Mutating a minibinder against a thioredoxin family protein

The target was a thioredoxin family protein from Cytophagia.

Target sequence: MKWLLTISLIVLTAQLSCAQVKNWRFDQLDSLQKVEARDVMVFLTADWCKYCKTMERKVFSDQSVGEKINDDYWFIQFNGESQEIITFRGEEYNFRPTGLDTGVHELAETIASVDGEVSYPTLVVIQPSGDITFQHGGFLNKKSMVMILDQLALAAKY

Starting binder sequence: DKELKKLKTKIFKFFLARFSNNIDILEEWYKLAKKYVKGKISEDELIEKALKIIEKYKPEKVEEFKEVQK

The predicted pose of the binder on its target:
């Protein structure tokens, strides 16, 4: 089938030319997991978070980091103050107000609470089973991100 | 071989699960784990040196680590 070969070529060339991490959405996960079961990597951010913006510019835009993430994960940058209704693993999550202009998304509380608090940035890795295998609160530079990605790969292999 | 792979997986997962929020521990573990993967140190040496890292940074986790090795 000419169309199947064309689709395969487009997917292959997109992977070869990808210099940055591909950002997926939670509403795509069910379909993605049917194509290939992968751990989900969630980069939890907030619009006011300067360290999050620095990580976006200096870590997740890096070609070597993007290649490592794109090969093994479904990556989602998630605004922890999002007011969208999100379905994840069959459950619906909503924004939870904590004050007049403040709040946190229930999904952020569920997957990214470290010592009972949600903070930004936070990096979370979630298996297809829903098990959380990694949670790190705080800024990660490129060197630390590469080290973490390598360790995650080793833990999955060994 | 299957038992050995299961043991190795427990050690690597232990460091990620218990120390994911401590970059200094993960960095020392990473250097050690790379030596093991390259065949430069034995499994016994890996376990011994991993224990020293835990004693240095989080001595309260030493007994938990010993249980993972069993």
């Amino acid at each position: 089938m000419k169309w199947l070969l064309t689709i395969s070529l487009i997917v292959l060339t997109a992977q070869l030319s990808c210099a940055q991490v591909k950002n997926w959405r939670f509403d795509q996960l069910d379909s993605l997991q049917k194509v290939e079961a992968r751990d989900v990597m969630v980069f939890l951010t907030a619009d006011w978070c300067k360290y999050c913006k620095t990580m976006e510019r200096k870590v997740f835009s890096d070609q070597s980091v993007g290649e490592k993430i794109n090969d093994d994960y479904w990556f989602i940058q998630f605004n922890g103050e999002s007011q969208e209704i999100i379905t994840f693993r069959g459950e619906e999550y909503n924004f939870r107000p904590t004050g007049l202009d403040t709040g946190v998304h229930e999904l952020a509380e569920t997957i990214a609470s470290v010592d009972g608090e949600v903070s930004y940035p936070t990096l979370v890795v979630i298996q297809p089973s829903g098990d959380i295998t990694f949670q790190h609160g705080g800024f990660l530079n490129k060197k630390s991100m590469v080290m973490i990605l390598d360790q995650l790969a080793l833990a999955a292999k060994y | 071989d299957k038992e050995l792979k299961k043991l190795k997986t427990k050690i690597f997962k232990f460091f990620l699960a218990r120390f994911s929020n401590n970059i200094d521990i993960l960095e020392e573990w990473y250097k050690l784990a790379k030596k093991y993967v390259k065949g430069k140190i034995s499994e016994d040496e890996l376990i011994e040196k991993a224990l020293k890292i835990i004693e240095k940074y989080k001595p309260e986790k030493v007994e938990e680590f010993k249980e993972v090795q069993k």

All structures and outcomes here were computationally predicted, not measured.

Introduced into the binder's first helix, K to L at position 8 improved the predicted affinity. K8 had rested against the target's Y158, whereas L8 made no lasting contact with the target. Binder K5 and K6 now met Y158 and binder T9 met A155, although T9 lost its hydrogen bond to the Y158 backbone and binder F12 left that tyrosine. The benefit was therefore probably indirect, perhaps from a change in how the helix sat. This mutant became the working design.

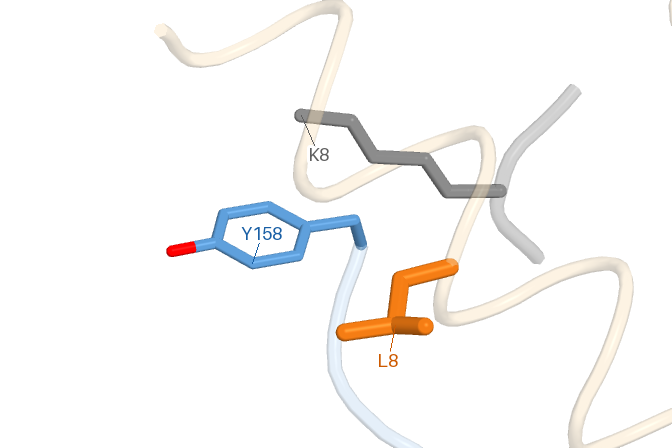
K to L at position 8 near target Y158, with the old side chain in gray, the new one in orange and the target in blue. Each close-up shows one of several predicted models, with close polar atoms joined by dashes; the text follows the consensus of the predictions, so the two can differ.

For T to L at position 9, the prediction was weaker binding. Binder T9 had lain against target A155 and hydrogen bonded to the backbone of L154. Leucine reached target L154, K157 and Y158, but its side chain cannot form hydrogen bonds. The new contacts apparently did not make up for the loss of a small polar group.

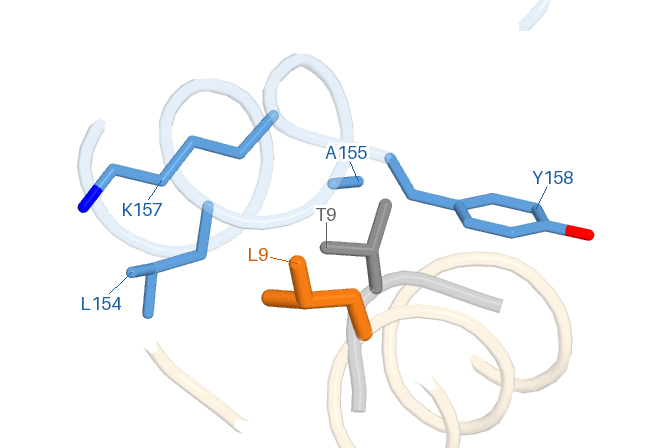
T to L at position 9, with target L154, A155, K157 and Y158.

The mutant with S to D at position 20 was predicted to bind about as well as the working design, and was not kept. In the loop between the binder's helices, S20 had touched target F134 and hydrogen bonded to the Q135 backbone and, through its own backbone, to H136. Aspartate held no persistent contact. The first helix also exchanged partners: K2, K5 and L12's neighbors aside, F12 moved from target L154 to L152, and L16 left Q151 and L152. New contacts from binder K2 to Y158 and K5 to L154 may have compensated, but the contacts do not readily explain the tie.

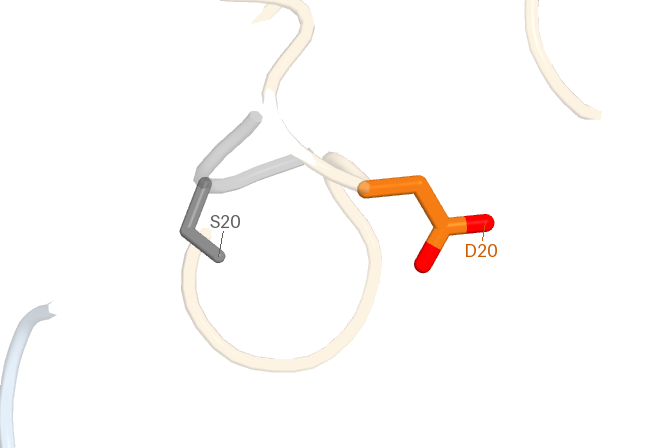
S to D at position 20, with the old binder laid onto the new pose and no target residue near enough to draw.

Changing K to D at position 13 greatly weakened the predicted affinity. Binder K13, in the first helix, had leaned on target A155, which the shorter aspartate only grazed. Binder K6 also lost Y158, and T9 lost A155. Lysine has a long hydrocarbon stem that can cover a nonpolar surface, so replacing it with a short, charged group plausibly loosened this part of the helix.

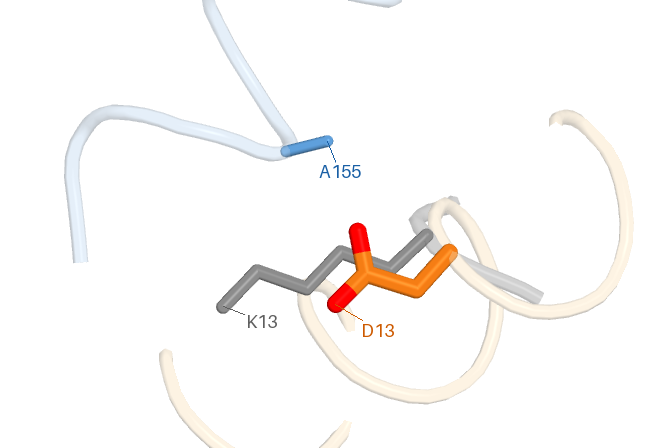
K to D at position 13, with target A155.

Computationally, the binder carrying A to E at position 17 bound less well than the working design. Binder A17 had only brushed target T133, and glutamate made fuller contact with it. Elsewhere along the first helix, however, K6 lost target Y158, T9 lost A155 and F12 lost Q151. The larger side chain may have nudged the helix out of place.

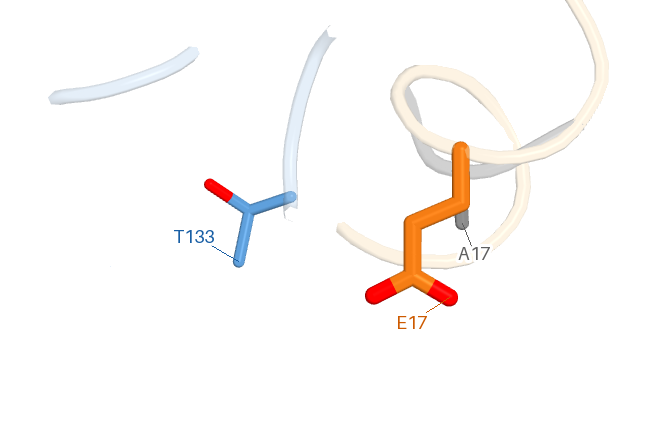
A to E at position 17, with target T133.

I to S at position 23, in the second helix, gave a far lower predicted affinity. Binder I23 had nestled against target H136, L140 and I148. The mutant could not be placed on the target reliably, so its contacts were unknown. A small polar serine would likely leave this largely hydrophobic patch uncovered.

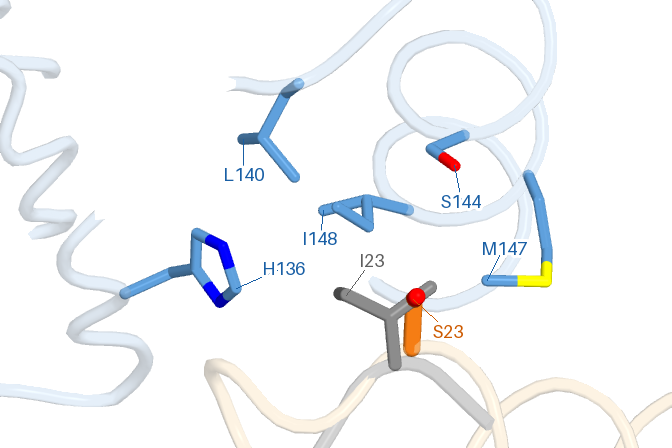
I to S at position 23, with the mutant laid onto the earlier design's pose beside target H136, L140, S144, M147 and I148.

For S to F at position 20, the prediction was much weaker binding. Phenylalanine lay against target F134 and Q135, but serine's hydrogen bonds to Q135 and H136 were gone, and binder K6 lost Y158. Since aspartate had been tolerated without those bonds, the bulk of the ring was the likelier problem.

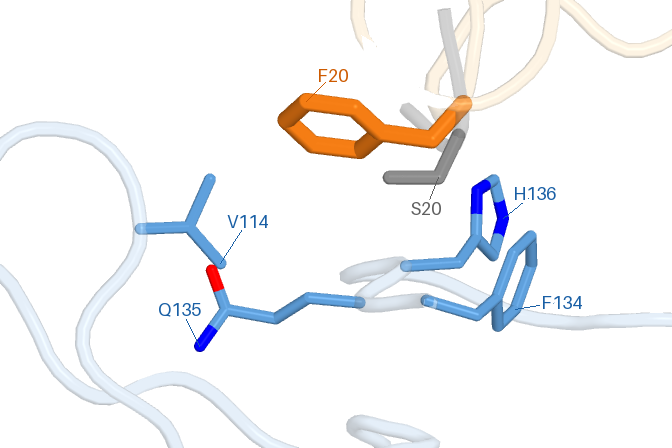
S to F at position 20, with target V114, F134, Q135 and H136.

The mutant with L to F at position 26 was predicted to be a far weaker binder than the working design. Binder L26, in the second helix, had hydrogen bonded through its backbone to target Q151. Phenylalanine has the same backbone, so that bond alone did not explain the result. The rigid ring may not have fitted, but the modelled pose was too uncertain to tell.

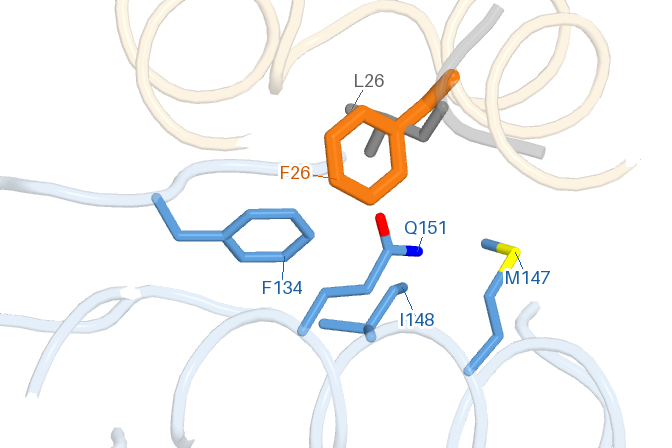
L to F at position 26, with target F134, M147, I148 and Q151.

Changing Y to F at position 30 sharply reduced the predicted affinity. Binder Y30, further along the second helix, had lain across target M147, D150 and Q151 and hydrogen bonded to D150. The mutation removed only the hydroxyl, which suggested that this group mattered, although the mutant gave no trustworthy pose in which to check.

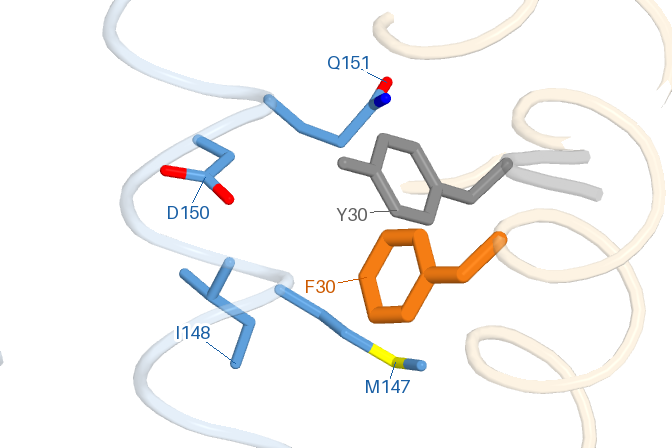
Y to F at position 30, with target M147, I148, D150 and Q151.

Computationally, the binder carrying F to L at position 12 bound better than the working design. Binder F12 had touched target Q151, L154 and A155, and leucine kept the hydrophobic L154 and A155. Binder L26 gained M147, while K6 lost Y158, E27 lost M147 and Y30 lost its hydrogen bond to D150. These exchanges did not clearly explain the gain, though a smaller, more flexible side chain may have fitted the target's helix better. The working design now carried L8 and L12.

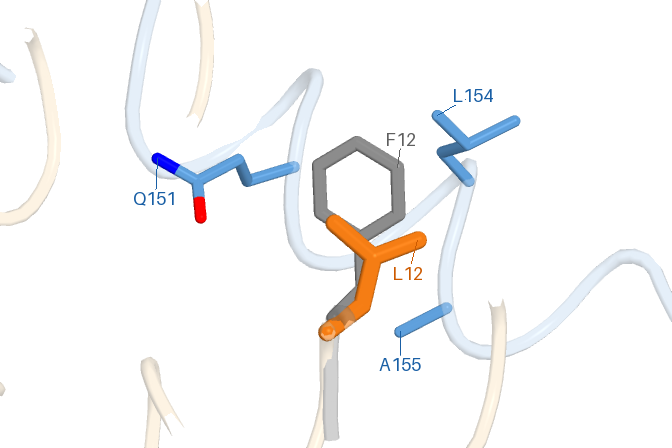
F to L at position 12, with target Q151, L154 and A155.

Introduced into the binder's loop, N to E at position 21 left the predicted affinity about the same. Binder N21 had hydrogen bonded to the backbone of target G137, whereas glutamate only skimmed H136. That bond thus seemed dispensable, but with nothing gained, the working design kept asparagine.

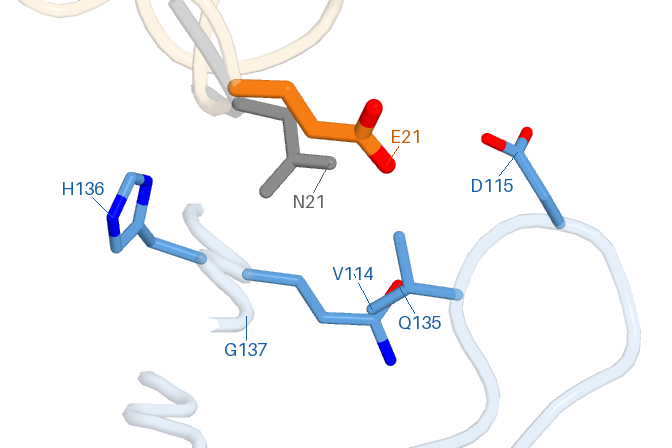
N to E at position 21, with target V114, D115, Q135, H136 and G137.

For Y to F at position 30, now made alongside L12, the prediction was weaker binding. Here binder Y30 touched target D150 and Q151 without the hydrogen bond, and phenylalanine kept those contacts and added M147. The penalty was milder than before, consistent with there being no bond to lose. The contacts did not explain why tyrosine was still preferred, though its polar tip may suit these polar neighbors.

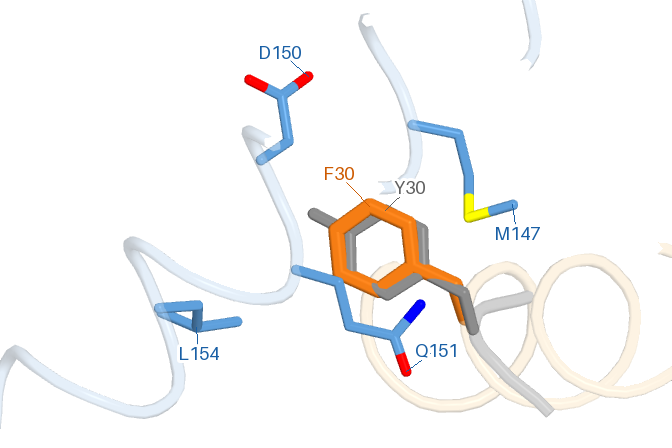
Y to F at position 30 in the binder carrying L12, with target M147, D150, Q151 and L154.

The mutant with E to D at position 27 was about equal to the working design in predicted binding, and was not carried forward. Binder E27, in the second helix, had formed a salt bridge with target K143. Aspartate kept the negative charge but lost the bridge and made only slight contact with M147. The direct pairing therefore appeared unnecessary.

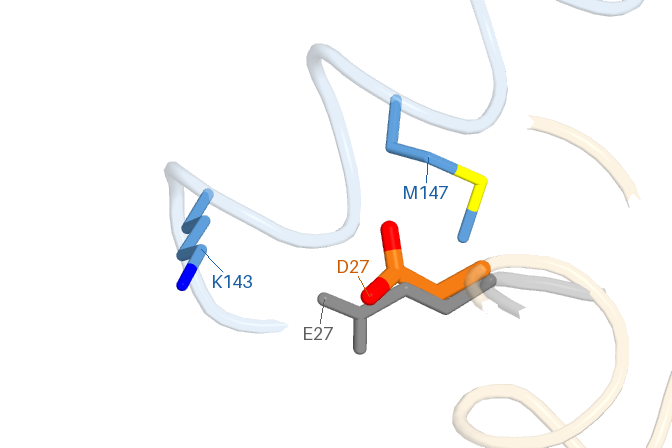
E to D at position 27, with target K143 and M147.

Changing L to V at position 16 greatly weakened the predicted affinity. From the first helix, binder L16 had reached target F134, Q151 and L152, spanning a strand and a helix. Valine, one carbon shorter, only grazed T133, Q151 and L152. Binder I23 gained M147 and Y30 regained its hydrogen bond to D150, but these apparently could not offset the underfilled site.

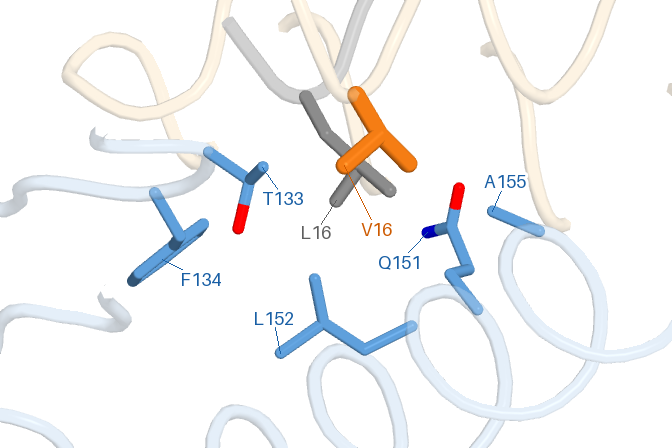
L to V at position 16, with target T133, F134, Q151, L152 and A155.

Computationally, the binder carrying S to Y at position 20 bound far less well than the working design. Tyrosine touched target I132, F134 and Q135, and a backbone-to-backbone hydrogen bond with Q135 replaced serine's bonds to Q135 and H136. The second helix gained contacts with target M147 and F134, but binder L16 lost F134, I23 lost L140 and T9 lost A155. As with phenylalanine, a large ring in this loop seemed to disturb the fit elsewhere.

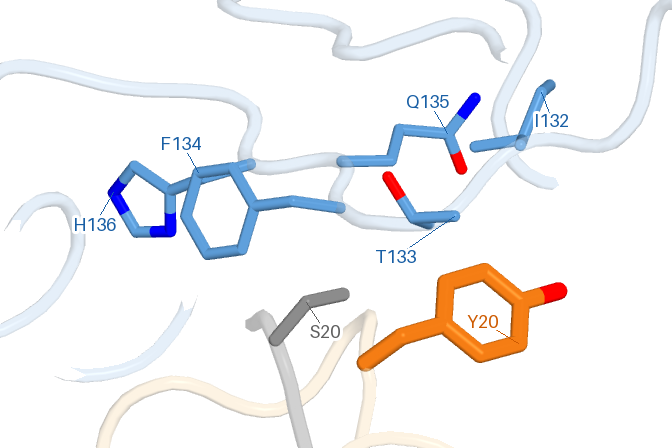
S to Y at position 20, with target I132, T133, F134, Q135 and H136.

E to I at position 27 gave a much lower predicted affinity. Isoleucine exchanged the salt bridge with target K143 for contact with M147. Aspartate had lost that bridge harmlessly, so the likelier causes were the missing negative charge near K143 or the shape of a beta-branched, hydrophobic side chain.

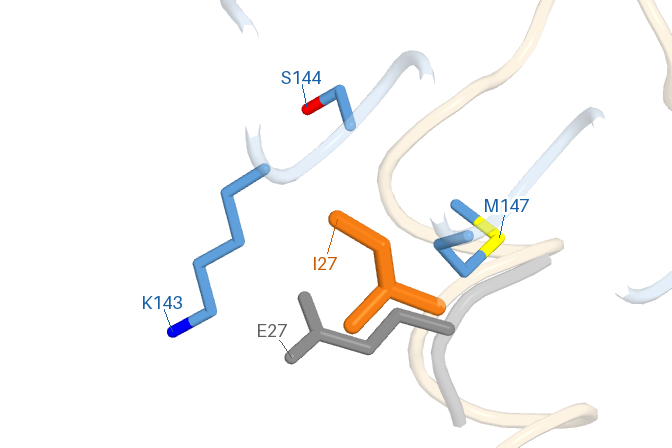
E to I at position 27, with target K143, S144 and M147.

For T to S at position 9, the prediction was stronger binding. Binder T9 had by now only been resting against target A155. Serine hydrogen bonded to the A155 backbone and touched Y158. Dropping the methyl group may have let the hydroxyl approach more closely, in keeping with the poorer result for bulky leucine. This mutation was kept.

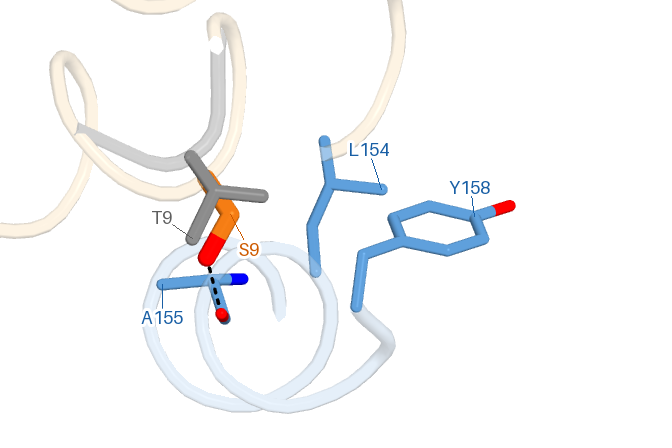
T to S at position 9, with target L154, A155 and Y158.

The best design thus combined K to L at position 8, T to S at position 9 and F to L at position 12. It was predicted to bind far better than the starting binder, with a confidently modelled interface.

Final binder sequence: DKELKKLLSKILKFFLARFSNNIDILEEWYKLAKKYVKGKISEDELIEKALKIIEKYKPEKVEEFKEVQK

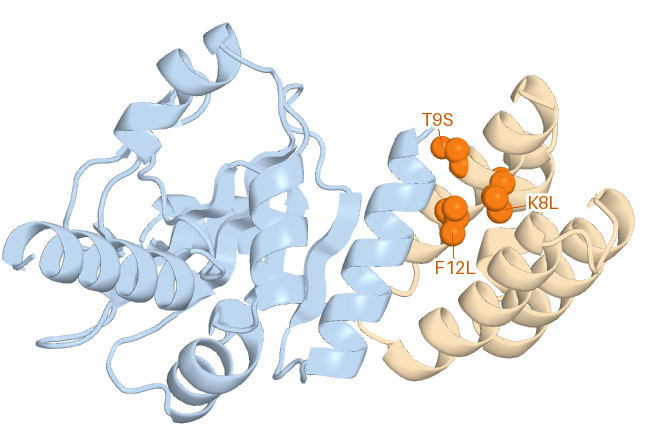
The whole final complex, with the target in pale blue, the binder in pale orange and side chains that differ from the start as orange spheres.

Against this target, the predictions favored well-fitted aliphatic side chains at the heart of the interface: binder L16 against target F134, Q151 and L152, I23 against H136, L140 and I148, L12 against Q151, L154 and A155, and L26 against M147. They disfavored smaller residues at 16 and 23 and phenylalanine at 12 and 26. Toward the end of the target chain, they favored a small hydrogen bond donor at binder position 9, a long lysine at 13 over A155, and leucine at 8, which appeared to act indirectly while binder K5 held Y158.

Around the edges, the predictions favored small residues at binder positions 17 and 20, an acidic residue at 27 near target K143, and tyrosine at 30 beside D150 and Q151, while position 21 tolerated glutamate. The substitutions they argued against included aromatic rings at 20, aspartate at 13, glutamate at 17, leucine at 9, isoleucine at 27 and phenylalanine at 30.